A phenylalanine sits on a loop of our target, the toxin CcdB from an unclassified Sphingomonas, and both chains of an antibody Fv gather around its ring. Every structure and every verdict on binding here is computed, and none is measured.

Here is the target: MAQFDVFRLSDSSLVLDCQSDLINAYETRFVVPLIVAEADAVIIPRLHPRFRIEETDVVMVTQFAGTISRRELMTRIGSLEHERLRIISAIDVLTGSG

And here is the starting antibody: VH: EVQLVQSGAEVKKPGESLKISCRGSGYIFTDSPIGWVRQMPGKGLEWMGIIIPLVSNTRYSPSFQGQVTISADKSINTAYLQWSSLKASDTAMYYCARAAQKSLDGNLAFDYWGQGTLVTVSS VL: DIQMTQSPSSLSASVGDRVTITCRASQSILSNLNWYQQKPGKTPKLLIYAASNLESGVPSRFSGSGSGTDFTLTISSLQPEDFATYYCQQSYFRFRQSFGQGTKVEIK

H: and L: mark the antibody's heavy and light chains, each numbered sequentially. Residues without a prefix, like that phenylalanine, Phe64, belong to the target. Each design is built on, and compared with, the best so far, which we call the parent sequence.

## Design 1

With H:L54V and L:F93G, binding is expected to fall sharply. In the parent, H:Leu54 of CDR-H2 rests against His48 and forms a backbone hydrogen bond with Val42, while L:Phe93 of CDR-L3 covers Leu9, Asp11 and Glu72. Both changes remove nonpolar surface, a plausible cost, but no reliable complex emerges to show us.

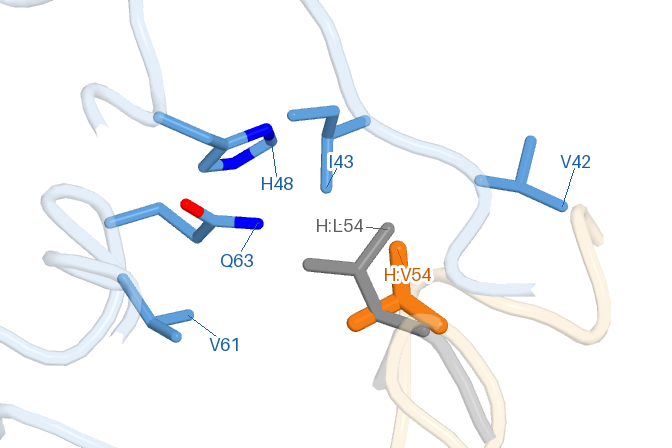
H:L54V is overlaid on the parent's pose near Val42 and His48, with the old side chain gray, the new orange and the target blue. In every panel, a dashed line is a polar contact in that particular model; the text counts only contacts that most of the models share.

## Design 2

Next come H:L54S and H:S56G, and predicted affinity is much worse. The model cannot place this antibody with confidence. Serine probably cannot replace leucine's packing on His48, and glycine lacks the side chain of H:Ser56, which leans against Glu38 and hydrogen-bonds to Asp40.

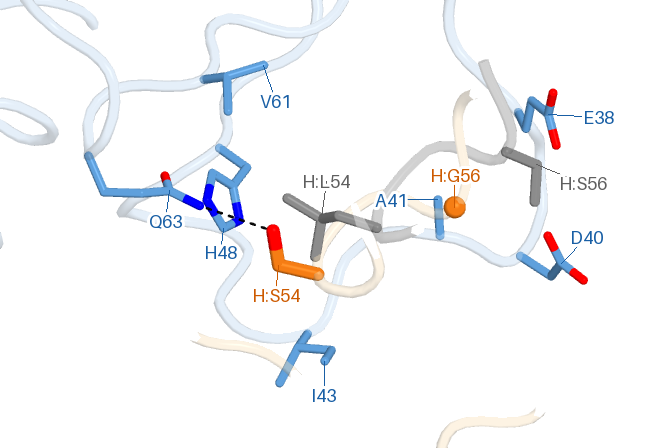
H:L54S and H:S56G are shown with Glu38, Asp40 and His48.

## Design 3

If we make H:L54Y and L:F93W, modelled recognition deteriorates badly. These larger rings might crowd His48 and the Leu9 patch, though the pose is too uncertain to tell. Both shrinking and enlarging this pair now look unfavorable.

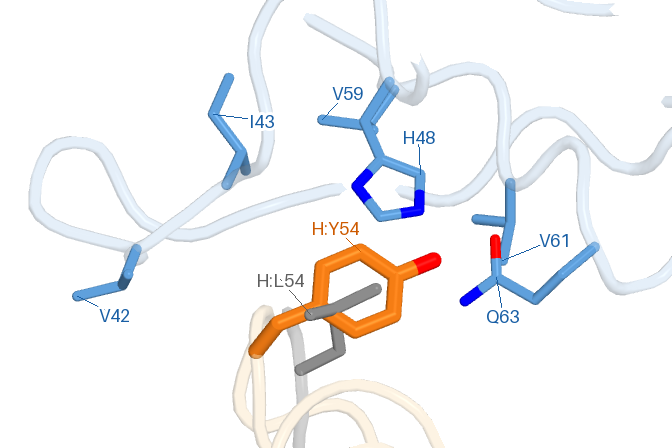
H:L54Y is shown among Val42, His48 and Val61.

## Design 4

With H:N57D and L:R94I, expected binding drops steeply. The parent's H:Asn57, in CDR-H2, touches Ile35 and hydrogen-bonds to the Val36 backbone. L:Arg94, in CDR-L3, lies against Phe64 and bonds to its backbone. Neither new side chain can donate a hydrogen bond, but without a trustworthy pose the cause stays open.

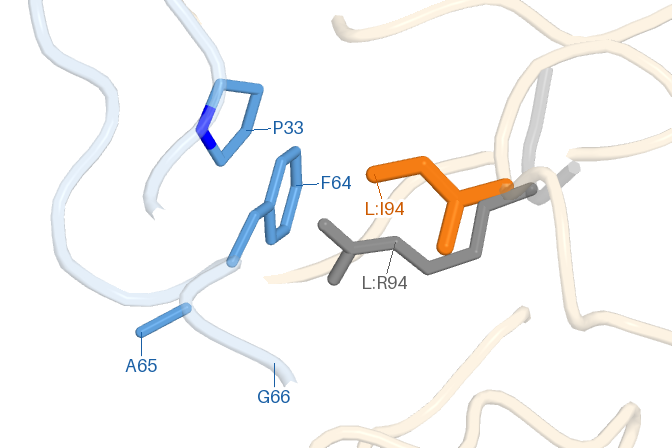
L:R94I is shown beside Pro33, Phe64 and Gly66.

## Design 5

For H:V55Y with H:N57S, predicted affinity worsens greatly. H:Val55 normally nestles among Ile35, Ala37 and Val59, its backbone bonded to Glu38. Tyrosine may be too big there, and serine too short to reach Ile35, but we have no dependable structure to check.

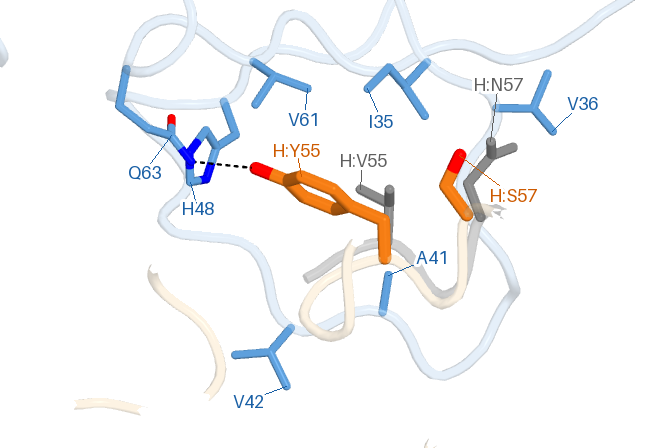
H:V55Y and H:N57S are shown with Ile35, Val36 and Val61.

## Design 6

Should we make H:N57W and L:F95L, recognition is predicted to suffer severely, again without a settled pose. The changes put a bulky indole beside Ile35 and remove the CDR-L3 ring that spans Ile35 and Phe64. Either could disturb this hydrophobic patch.

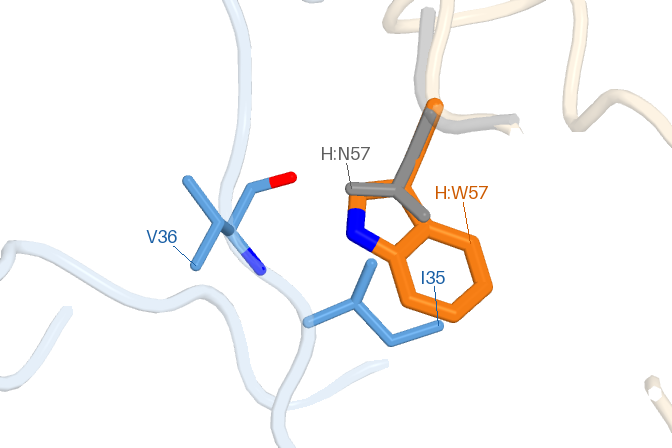
H:N57W is laid onto the parent's pose beside Ile35 and Val36.

## Design 7

Given H:L54N and L:Y92H, binding is expected to decrease heavily. Asparagine brings a polar amide to leucine's place against His48. Histidine shortens L:Tyr92, the CDR-L3 residue that lies on Ile68 and hydrogen-bonds to Glu72. No credible complex appears, so either loss remains conjecture.

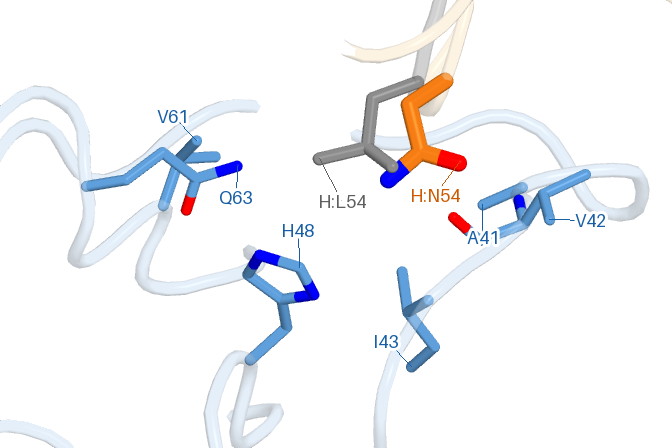
H:L54N is superimposed on the parent's pose near Val42 and His48.

## Design 8

Now we pair H:N57D with L:R94F, and predicted affinity improves. H:Asp57 still touches Ile35 but loses the bond to Val36. L:Phe94 gives up arginine's hold on Phe64 and settles against Val31, Pro33 and Gly66. Elsewhere, H:Leu108 replaces H:Ile52 on Phe64, L:Arg96 forms a salt bridge with Asp11, and H:Val55 lets go of Ala37 and Glu38.

Design 4 differs only in having isoleucine at L:94, so a flat ring seems to suit this nonpolar surface much better. Whether the aspartate helps is unknown. We carry both changes forward in a new parent sequence.

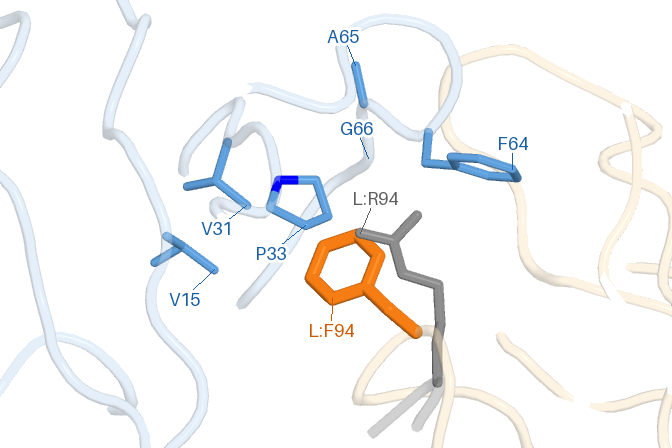
L:R94F is shown with Val15, Val31, Pro33 and Gly66.

## Design 9

If H:K102H and L:Q97A are added, modelled recognition improves. Neither CDR3 position touches the target steadily, before or after. H:Val55 regains Ala37 and L:Phe94 reaches Val15, while H:Gln101 and H:Leu108 leave Phe64. The loops may settle differently, but direct contacts do not explain the gain. Both changes join the parent sequence.

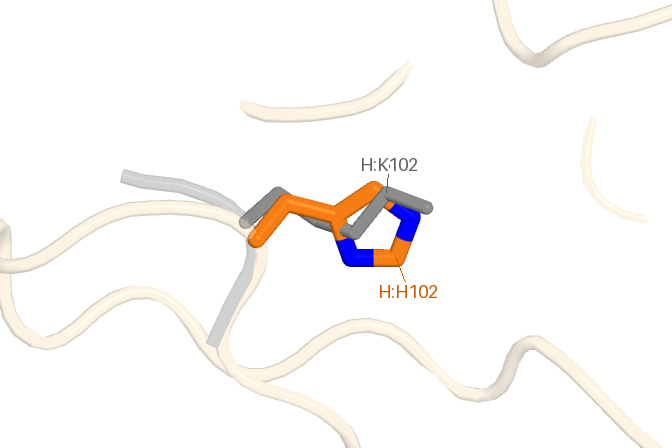
H:K102H is shown with no target residue close enough to draw.

## Design 10

With L:L30V and L:Y92W, expected binding falls far below the parent's. L:Leu30 of CDR-L1 lies across Thr28, Thr67 and Ile68, whereas valine meets only Ser69. Tryptophan abandons Ile68 and tyrosine's hydrogen bonds to Glu72 and the Ser69 backbone. It packs on Leu9, Asp11 and Glu72, apparently displacing L:Phe93, which loses Leu9 and Glu72. The neighboring rings may be competing for one surface.

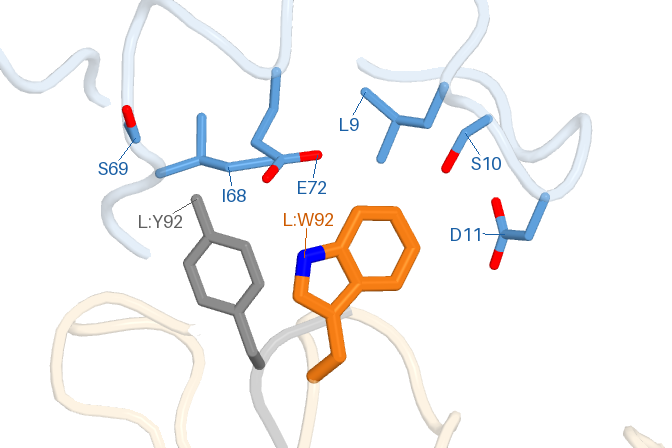
L:Y92W is shown with Leu9, Asp11, Ile68 and Glu72.

## Design 11

For H:D31Y with H:L54V, predicted affinity worsens. In CDR-H1, an aspartate that grazes Phe64 becomes a tyrosine resting on Ile44. H:Val54 keeps the backbone bond to Val42 but loses leucine's packing on Val42 and His48. That shorter reach may outweigh the new contact, although we cannot separate the two changes.

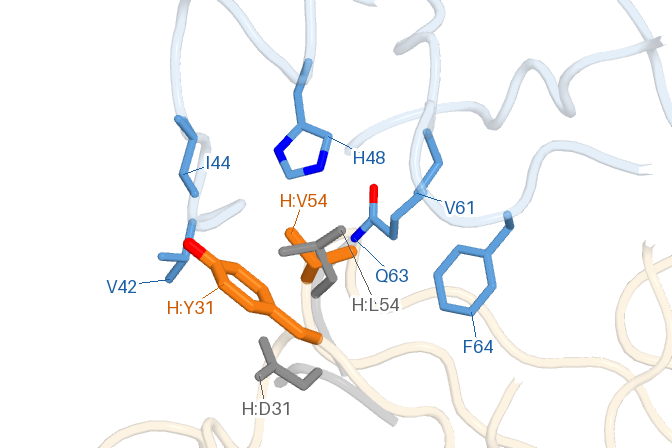
H:L54V and H:D31Y are shown with Val42, Ile44, His48 and Phe64.

## Design 12

Should we make H:L54W and H:G106V, computed recognition deteriorates markedly. Tryptophan packs on Val42 and Val61 but gives up His48 and the backbone bond. In CDR-H3, H:Gly106 skims Ala65, Gly66 and Thr67, whereas valine makes no lasting contact, and H:Gln101 loses its bond to the Ala65 backbone. Added bulk seems to push both loops out of register.

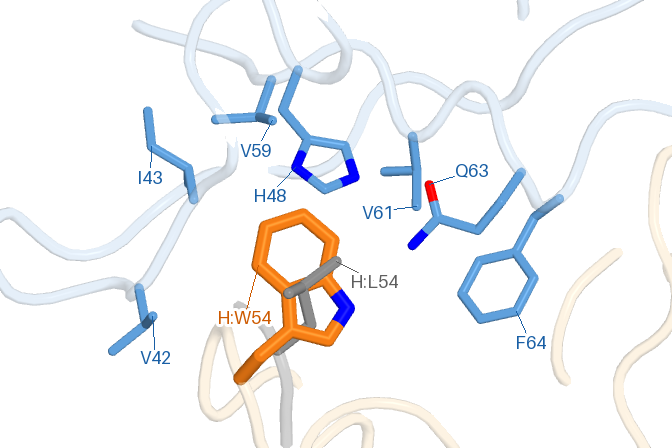
H:L54W is shown among Val42, His48 and Val61.

## Design 13

With H:D105T and L:F95P, binding is expected to decline steeply, and the pose becomes uncertain. In the parent, H:Asp105 of CDR-H3 pairs backbone to backbone with Thr67, which threonine could in principle also do. Proline removes the ring covering Pro33, Ile35 and Phe64 and constrains CDR-L3, making it the likelier suspect.

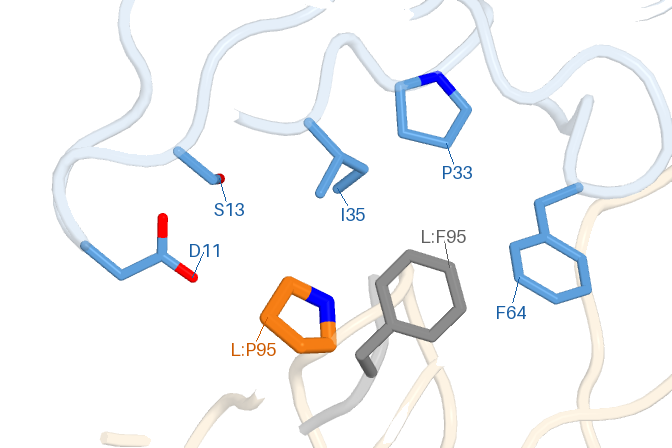
L:F95P is shown with Pro33, Ile35 and Phe64.

## Design 14

For H:S56H with L:Q27K, predicted affinity is about the same. Histidine loses serine's contact with Glu38, while in CDR-L1 lysine turns glutamine's hydrogen bond with Glu72 into a salt bridge. The effects may cancel, or both may be small. We keep the parent sequence.

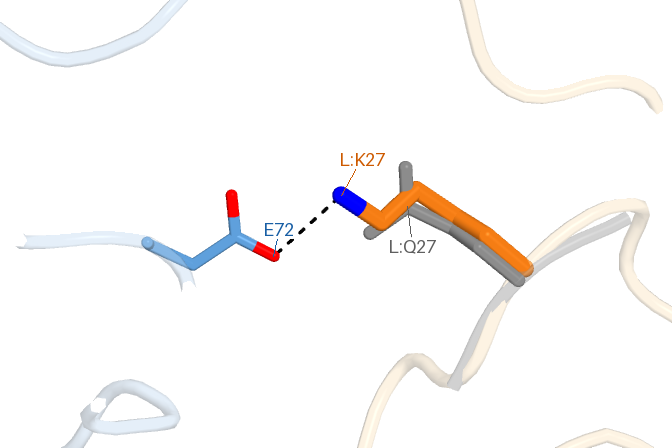
L:Q27K is shown beside Glu72.

## Design 15

If we make H:V55L and L:L30Q, modelled recognition is far poorer. H:Leu55 keeps Ile35 but trades Ala37 for Val61. L:Gln30, like valine earlier, leaves Thr28, Thr67 and Ile68 for Ser69. The hydrogen bonds from L:Gln27 to Glu72 and L:Tyr92 to Ser69 also vanish, suggesting that L:Leu30 helps seat its neighbors.

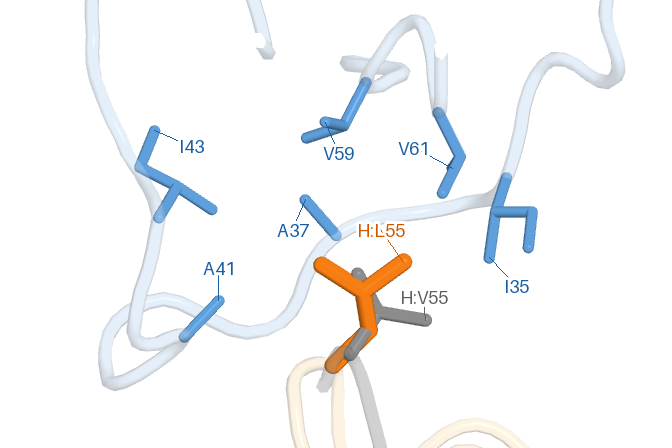
H:V55L is shown with Ile35, Ala37 and Val61.

## Design 16

With H:G106S and L:F93I, expected binding decreases. Serine only brushes Phe64, Ala65 and Gly66, and H:Gln101 again loses its bond to Ala65, hinting that this turn prefers glycine. Isoleucine keeps Leu9 but misses the ring's contacts with Ile68 and Glu72, and L:Tyr92 loses its bond to Glu72.

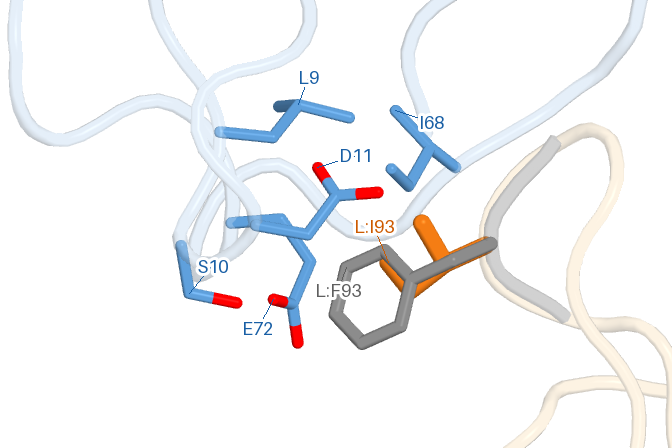
L:F93I is shown with Leu9, Ile68 and Glu72.

## What the target asks for

The best overall is design 9, carrying H:N57D, H:K102H, L:R94F and L:Q97A. Its interface is confidently modelled, and it is predicted to bind far better than the starting antibody.

Its sequence is: VH: EVQLVQSGAEVKKPGESLKISCRGSGYIFTDSPIGWVRQMPGKGLEWMGIIIPLVSDTRYSPSFQGQVTISADKSINTAYLQWSSLKASDTAMYYCARAAQHSLDGNLAFDYWGQGTLVTVSS VL: DIQMTQSPSSLSASVGDRVTITCRASQSILSNLNWYQQKPGKTPKLLIYAASNLESGVPSRFSGSGSGTDFTLTISSLQPEDFATYYCQQSYFFFRASFGQGTKVEIK

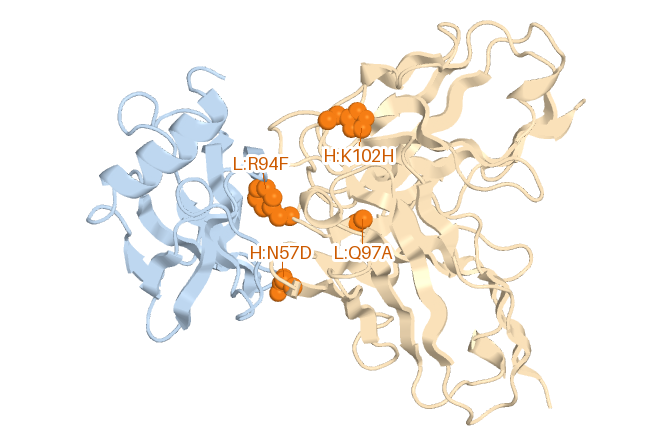
The final complex has the target in pale blue, the antibody in pale orange and the changed side chains as orange spheres.

The predictions favor an aromatic run in CDR-L3. L:Tyr92 covers Ile68 and bonds to Ser69 and Glu72, and L:Phe93 spans Leu9, Ile68 and Glu72. L:Phe94 lies on Val15, Val31, Pro33 and Gly66, and L:Phe95 on Pro33, Ile35 and Phe64.

Around those rings, they favor closely sized aliphatic side chains: L:Leu30 against Ile68, H:Leu54 against Val42 and His48, and H:Val55 against Ile35 and Ala37. They also favor keeping the hydrogen bonds to the target's backbone at Val42, Ala65 and Thr67, with glycine at H:106. H:56 and L:27 appear more tolerant.

Because the changes come in pairs, individual preferences remain inferences. Still, the predictions argue against shrinking, enlarging or adding polarity to H:Leu54, adding bulk at H:55 or H:106, and replacing L:Leu30 or any of the CDR-L3 rings.